Engineer: Which surface of the target, Endonuclease III from unclassified Lentisphaerota, does this minibinder cover?

The target sequence is MTEALSKRLAKIYEELFKLYGRVECPLHHETPFQLLVATIISAQCTDLRVNKITAGLFKKYPDVQSMATSEPEDIETYIRSAGLFRAKARNLVNAARKIQNDFNGEVPQKMSELTSLPGIGRKTANVILGNAFDIPGFPVDTHVLRLSGRLGISTSRNPVHVEKTVTAAIAPQYWVNLSHLLIQHGRKVCKAGKPACQECPLRTICDYYRNRDRQC

The starting binder is DFDRLGIELSAELLNRPGGDWFEVDMEVEPDDDEVEYGRAQFQFDASDNLEAYRDADEFDFLEDFLEDEEEMDRFSEFVEREVARRYREYKRRQ

The two are predicted to dock like this:
Amino acid sequence: MTEALSKRLAKIYEELFKLYGRVECPLHHETPFQLLVATIISAQCTDLRVNKITAGLFKKYPDVQSMATSEPEDIETYIRSAGLFRAKARNLVNAARKIQNDFNGEVPQKMSELTSLPGIGRKTANVILGNAFDIPGFPVDTHVLRLSGRLGISTSRNPVHVEKTVTAAIAPQYWVNLSHLLIQHGRKVCKAGKPACQECPLRTICDYYRNRDRQC
Amino acid sequence: DFDRLGIELSAELLNRPGGDWFEVDMEVEPDDDEVEYGRAQFQFDASDNLEAYRDADEFDFLEDFLEDEEEMDRFSEFVEREVARRYREYKRRQ
Repeated sequence: MTEALSKRLAKIYEELFKLYGRVECPLHHETPFQLLVATIISAQCTDLRVNKITAGLFKKYPDVQSMATSEPEDIETYIRSAGLFRAKARNLVNAARKIQNDFNGEVPQKMSELTSLPGIGRKTANVILGNAFDIPGFPVDTHVLRLSGRLGISTSRNPVHVEKTVTAAIAPQYWVNLSHLLIQHGRKVCKAGKPACQECPLRTICDYYRNRDRQC
Repeated sequence: DFDRLGIELSAELLNRPGGDWFEVDMEVEPDDDEVEYGRAQFQFDASDNLEAYRDADEFDFLEDFLEDEEEMDRFSEFVEREVARRYREYKRRQ
């Protein structure tokens, strides 16, 4: 089972890499703290909008200390165009204060420490680890979850189970870029609702295409 | 307002180390064949205002079903209101 899955994942990676190449983190940042901030803001917000917001926000609050000494209401004025902005502002200030007080002003590099921060769950922590610290992680968002089911990688709806299934079957150096490839493909081709299967290079190995929507 | 999406929400309070989290599952069925899922966790202050969240970006799959950024903004407000309403109802039953 694992050997067959490893071969499928290697093929999926190869085909998507031909199409998209190495996909960079779409969230603009100069430091791990800035990535953490951008990732908190990114909930229910497009990457384009996040990057517009953080351009202004990082000029005023570029680091842990500057944000830890702010108030949520001050942060709100910079992030008002993001959904959930009041809760995001509180998450940001409280995360900055916790980093300052409990982690010596440095964004922690362990999963358990990252997930102790407000606004940071397991998926978000994997994004930070992989993109700011080069510590391999495989974040599972809704695109990754959908494609894993459609491609026959996993029938689980639990992101942690999908993460474990994939990471057991492919080498760590591929995890971050595989997640980016799946997300990009999910946005452009294998969309929720009606996937554009005729444009998809994965048709020959895709359970969804072979079993339900051969006529996509 | 978002009836075309077939939204179903369910929620429960999680008592875990690091505080109580109100976990919300969202199912969306805009088509007959596919259901989309997201799961997020929320914390509320003593006045029942939303104070914190985790993994709320799991609801981002809806960008494929929403028409523009204005509708995305309205959807984010809808989610915040519905989560808060369910939290208050949950507390009332305790």

Analyst: A stretch of helices and loops rich in arginine and lysine, facing a very acidic binder. Every structure and binding effect here is a computed prediction, not a measurement. Each mutant carries replacements in the binder and is compared with the incumbent, the best design so far.

Engineer: Would methionine in place of Arg54, threonine in place of Asp55 and proline in place of Glu63 tighten or loosen the grip?

Analyst: Loosen it, by prediction. Arg54 rests against the target's Ile120 and Gly121, while the other two only graze the surface. Proline may disrupt the binder's first helix, but the mutant's placement is uncertain and no replacement can be singled out.

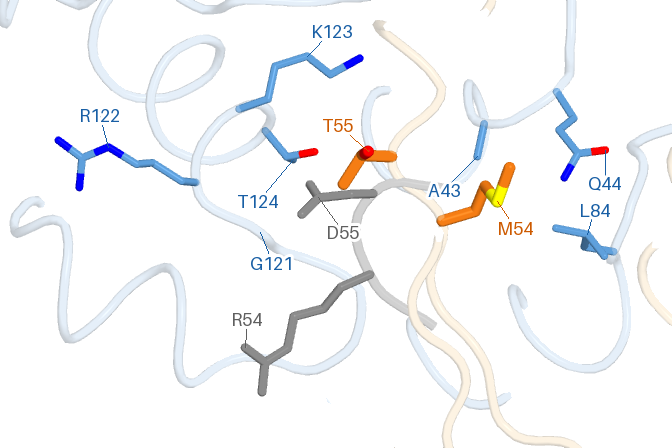
Methionine at 54 and threonine at 55, overlaid on the earlier pose near target Gly121 to Thr124, with old side chains gray, new ones orange and target residues blue. Dashes in these pictures mark polar contacts in a single prediction; the text counts only contacts that most of the models share.

Engineer: How would binding shift with valine in place of Ser76?

Analyst: It would likely weaken. Ser76, in the second helix, hydrogen-bonds to the target's Gln44. Valine has no hydroxyl, which may be the cost here, though its own contacts are unresolved.

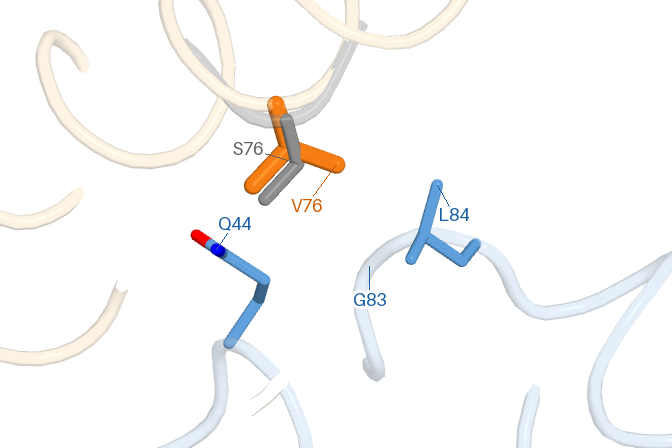
Valine at 76 with target Gln44, Gly83 and Leu84.

Engineer: Do asparagine in place of Glu51 and arginine in place of Glu80 weaken or strengthen binding?

Analyst: They are predicted to weaken it. Glu51 skims the target's Arg90, and Glu80 lies against its Leu84. No reliable pose emerges, but a less negative binder may suit this basic surface poorly.

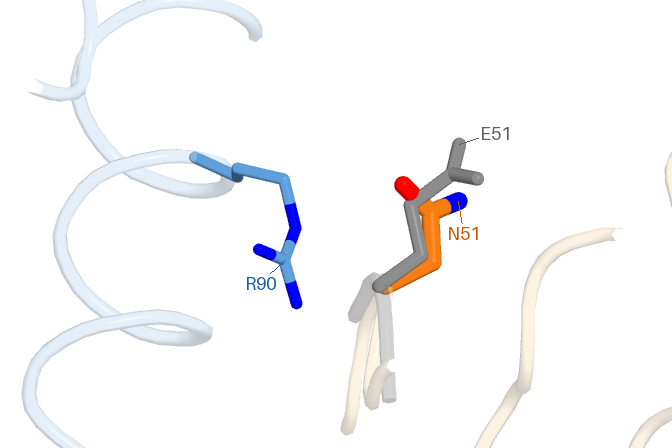
Asparagine at 51 with target Arg90.

Engineer: Is the mutant with isoleucine in place of Ala52, lysine in place of Glu58 and tyrosine in place of Phe75 better, worse or tied?

Analyst: Worse, as modelled. The originals only brush the target, around Asn91, Thr142 and Gln44 respectively. With the mutant's position unsettled, contacts don't explain the loss.

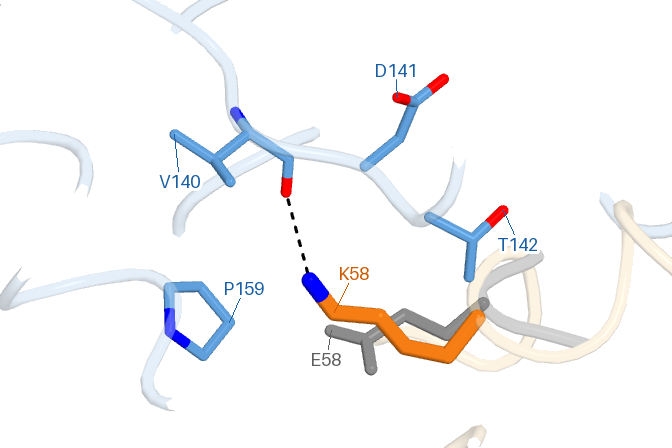
Lysine at 58 with target Val140, Asp141, Thr142 and Pro159.

Engineer: Do isoleucine in place of Glu69 and lysine in place of Glu80 improve binding, or are they a liability?

Analyst: A predicted liability. Glu69 forms a salt bridge with the target's Arg49, which isoleucine cannot do. The charge reversal beside target Leu84 could also contribute, and the new arrangement is uncertain.

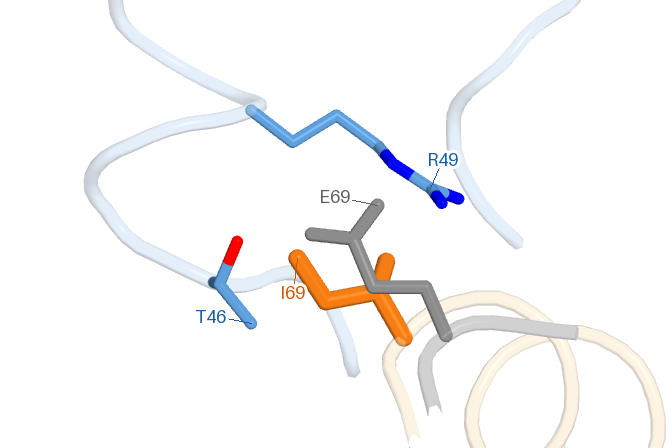
Isoleucine at 69, overlaid on the earlier pose, with target Thr46 and Arg49.

Engineer: Would serine in place of Asp64 tighten or loosen the grip?

Analyst: Neither, likely. Asp64 touches the target's Lys191 and hydrogen-bonds to the backbone of its Ala192. Serine's contacts are unclear, but aspartate seems dispensable in this design. The incumbent stays.

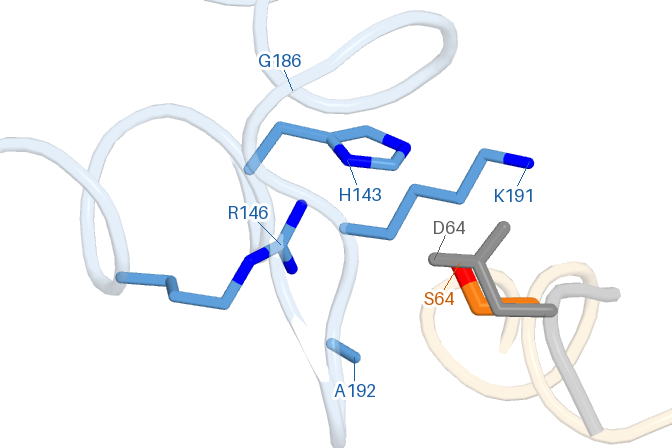
Serine at 64 with target His143, Arg146, Lys191 and Ala192.

Engineer: How would binding shift with leucine in place of Glu69?

Analyst: It would probably weaken. There is no dependable pose, but this lone replacement suggests that the target's Arg49 needs a charged partner here, which neither leucine nor isoleucine supplies.

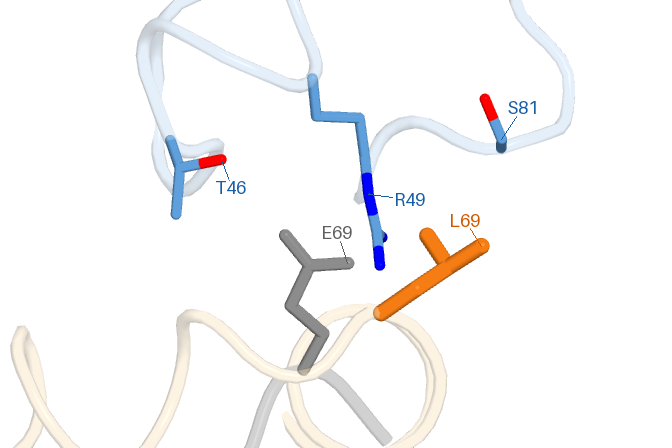
Leucine at 69, overlaid on the earlier pose, with target Thr46, Arg49 and Ser81.

Engineer: Do glutamine in place of Glu58 and arginine in place of Glu63 weaken or strengthen binding?

Analyst: The expected effect is weakening. Both glutamates make only glancing contact, Glu63 near the target's Arg187. Repulsion between arginines is plausible, though no trustworthy pose supports it.

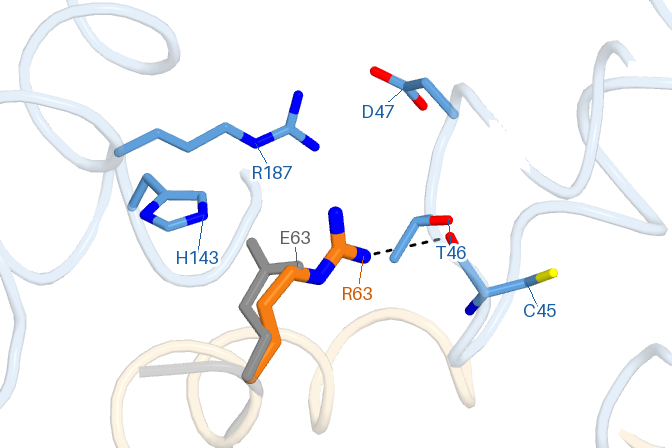
Arginine at 63 with target Thr46, Asp47, His143 and Arg187.

Engineer: Better, worse or tie for lysine in place of Glu34?

Analyst: A predicted tie, so the incumbent stays. This loop residue hardly reaches the target's Arg150 and Tyr208, perhaps why a charge reversal is tolerated. Where lysine settles is unknown.

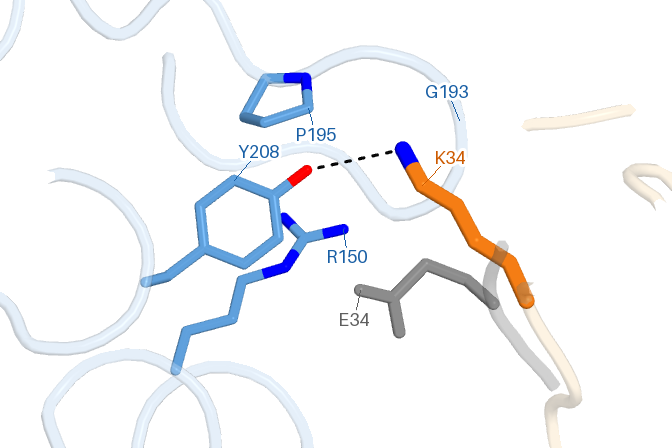
Lysine at 34 with target Arg150, Gly193, Pro195 and Tyr208.

Engineer: Are serine in place of Asp60 and tyrosine in place of Glu63 an improvement or a liability?

Analyst: A liability, the prediction says. Asp60 hydrogen-bonds to the backbone of the target's Gln44. Serine may fall short, or tyrosine may crowd the first helix's contact face; the pose is too doubtful to tell.

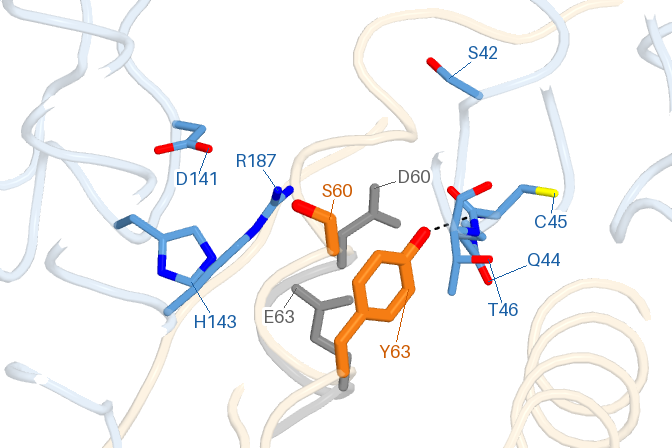
Serine at 60 and tyrosine at 63 with target Ser42, Gln44, Thr46 and Arg187.

Engineer: Would methionine in place of Tyr53 and glutamine in place of Asp60 tighten or loosen the grip?

Analyst: Tighten it, by prediction. Tyr53, in the fourth strand, hydrogen-bonds to the backbone of target Ile40 and contacts Ala43, Ala87 and Lys88. Flexible, nonpolar methionine instead nestles against target Leu84 and Lys88, keeping a backbone bond to Asn91. Gln60 trades the target's Gln44 backbone for that of Ser42 and Cys45, and binder Tyr37 gains a backbone bond to target Thr142. Either replacement could be responsible, and both enter the new incumbent.

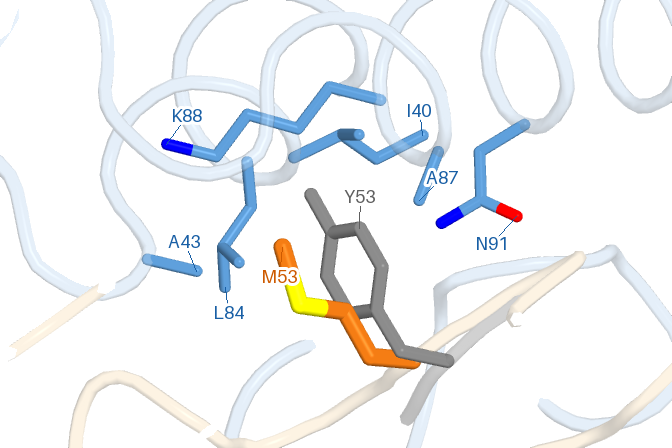
Methionine at 53 with target Ile40, Leu84, Lys88 and Asn91.

Engineer: How would binding shift with tryptophan in place of Tyr37 and tyrosine in place of Leu50?

Analyst: It would likely weaken sharply. Tyr37 hydrogen-bonds to the target's Arg157 and Thr142, while Leu50 sits against its Ala87. Larger rings may not fit, and tryptophan lacks tyrosine's hydroxyl, but the mutant has no credible placement.

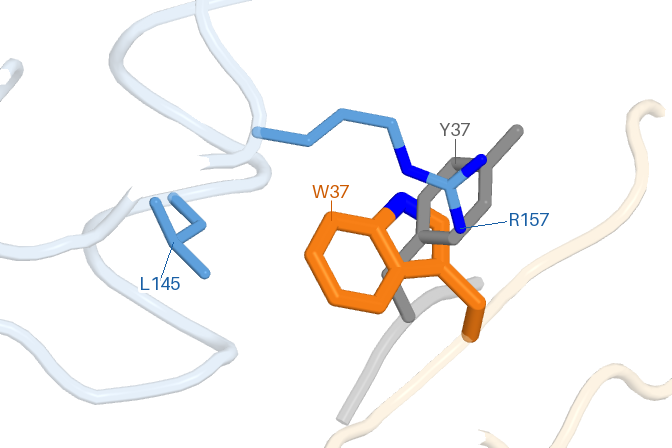
Tryptophan at 37 with target Leu145 and Arg157.

Engineer: Do serine in place of Ala52, asparagine in place of Gln60 and valine in place of Ser76 weaken or strengthen binding?

Analyst: They strengthen predicted binding. Ser52 adds a hydrogen bond to the target's Asn91, which alanine only brushed. The shorter Asn60 bonds to the target backbone at Ser42 and Gln44. Val76 exchanges serine's hydrogen bond for packing against target Gln44, Gly83 and Leu84. Elsewhere, binder Asp64 gains a salt bridge to target Arg187, while Tyr37 stops packing against target Arg157. All three replacements carry forward. Valine alone fared worse earlier, so either its surroundings matter or its companions outweigh it.

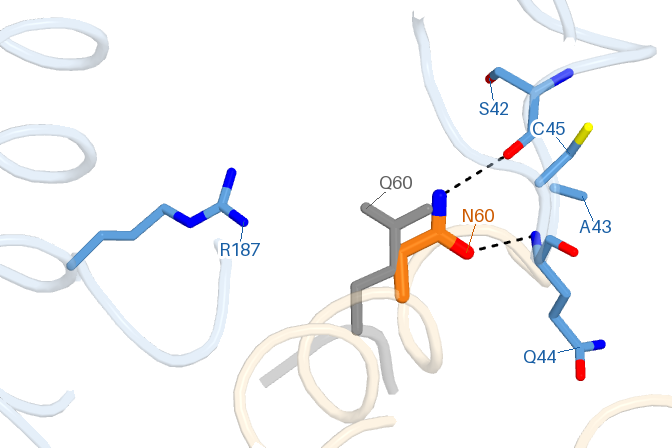
Asparagine at 60 with target Ser42 to Cys45 and Arg187.

Engineer: Better, worse or tie for tyrosine in place of Met53, serine in place of Asp57 and threonine in place of Val76?

Analyst: Worse, as computed. Tyrosine regains its bond to the target's Ile40, but position 53 loses Leu84 and the Asn91 bond. Thr76 also loses target Leu84, and Ser57 gives up the salt bridge to target Lys123. Any of these losses could matter.

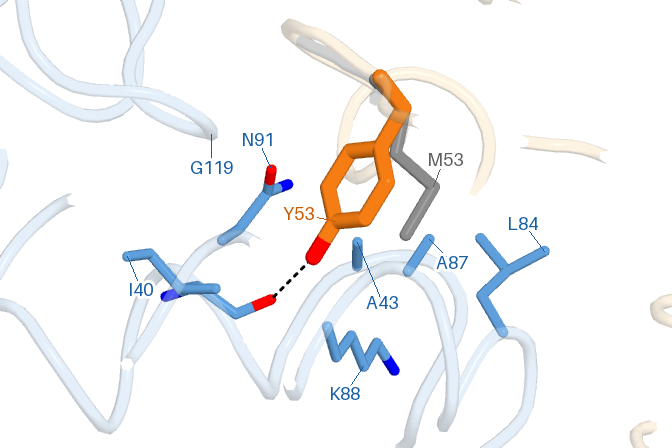
Tyrosine at 53 with target Ile40, Leu84, Lys88 and Asn91.

Engineer: Does valine in place of Leu62 improve binding, or is it a liability?

Analyst: It improves predicted binding and joins the incumbent. Neither side chain keeps steady contact with the target, yet binder Glu69 gains a hydrogen bond to target Thr46. The smaller residue may let the binder's helices settle differently, an indirect effect.

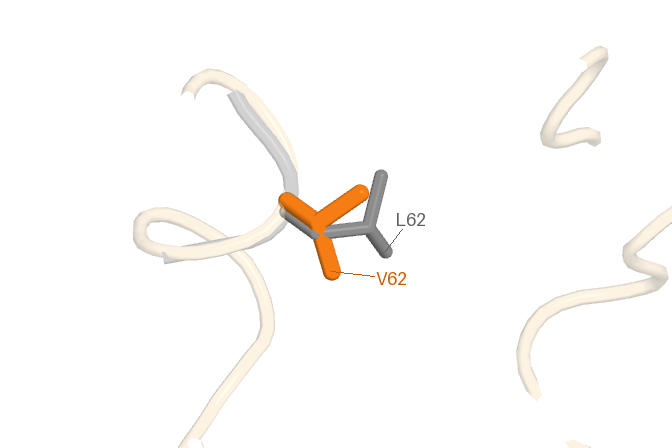
Valine at 62, with no target residue near enough to draw.

Engineer: Would arginine in place of Asn49 and threonine in place of Asp57 tighten or loosen the grip?

Analyst: Loosen it greatly, by prediction. Binder position 49 has no lasting target contact either way. Thr57 abandons the salt bridge to the target's Lys123 and lies against Asp141, Thr142 and Pro159. Binder Glu36 also changes partners, leaving target Thr142 and Arg146 for Arg150 and Gly193. That suggests a shifted binder, whose new salt bridges don't compensate.

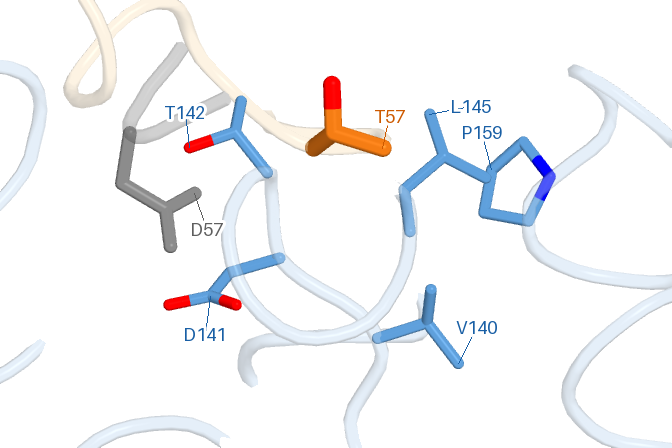
Threonine at 57, with the old binder overlaid on the new pose, beside target Asp141, Thr142 and Pro159.

Engineer: How would binding shift with tyrosine in place of Glu51, asparagine in place of Asp55 and leucine in place of Phe59?

Analyst: It would probably weaken. Tyr51 leans on the target's Arg90, but binder positions 50 and 51 lose their backbone bonds to it. Asn55 drops aspartate's bond to the backbone of target Gly121. Leu59 keeps contact with target Gln44 and adds a backbone bond, apparently too little compensation.

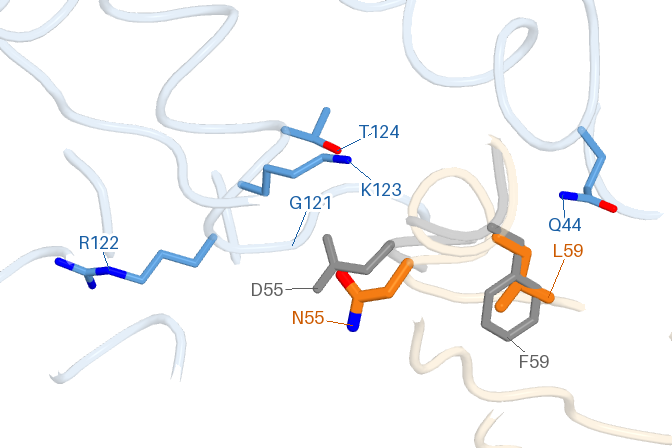
Asparagine at 55 and leucine at 59 with target Gln44 and Gly121 to Thr124.

Engineer: Which design comes out best?

Analyst: The one carrying Ser52, Met53, Asn60, Val62 and Val76. It is predicted to bind far better than the start, with a confidently modelled interface.

Its sequence is DFDRLGIELSAELLNRPGGDWFEVDMEVEPDDDEVEYGRAQFQFDASDNLESMRDADEFNFVEDFLEDEEEMDRFVEFVEREVARRYREYKRRQ

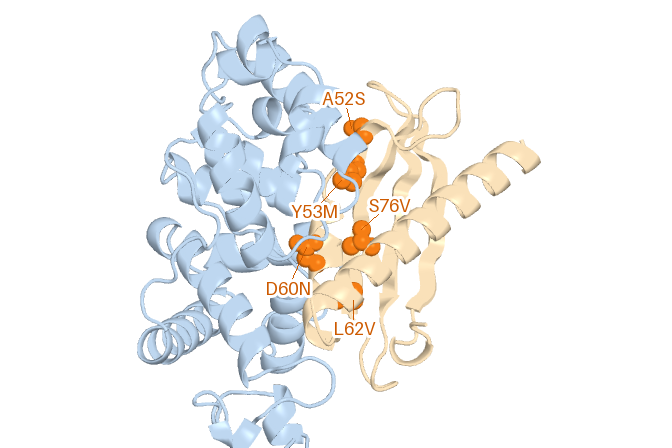
The final complex, target pale blue and binder pale orange, with side chains that differ from the start as orange spheres.

Engineer: What does this target want from a binder?

Analyst: The predictions favor acids facing its basic residues: binder Glu69 at target Arg49, Asp57 at Lys123, and probably Glu63 at Arg187. They favor nonpolar Met53 and Val76 against target Leu84, and small polar residues where hydrogen bonds are available: Ser52 at target Asn91, Asp55 at the Gly121 backbone, and Asn60 at the Ser42 and Gln44 backbone. Away from the interface, they prefer valine to leucine at 62.

They disfavor hydrophobic residues at binder position 69, removing the acid at 57, positive charge at 80, and larger rings at 37 and 50. Of these preferences, only those at 62 and 69 rest on single replacements; the others are inferred from combinations.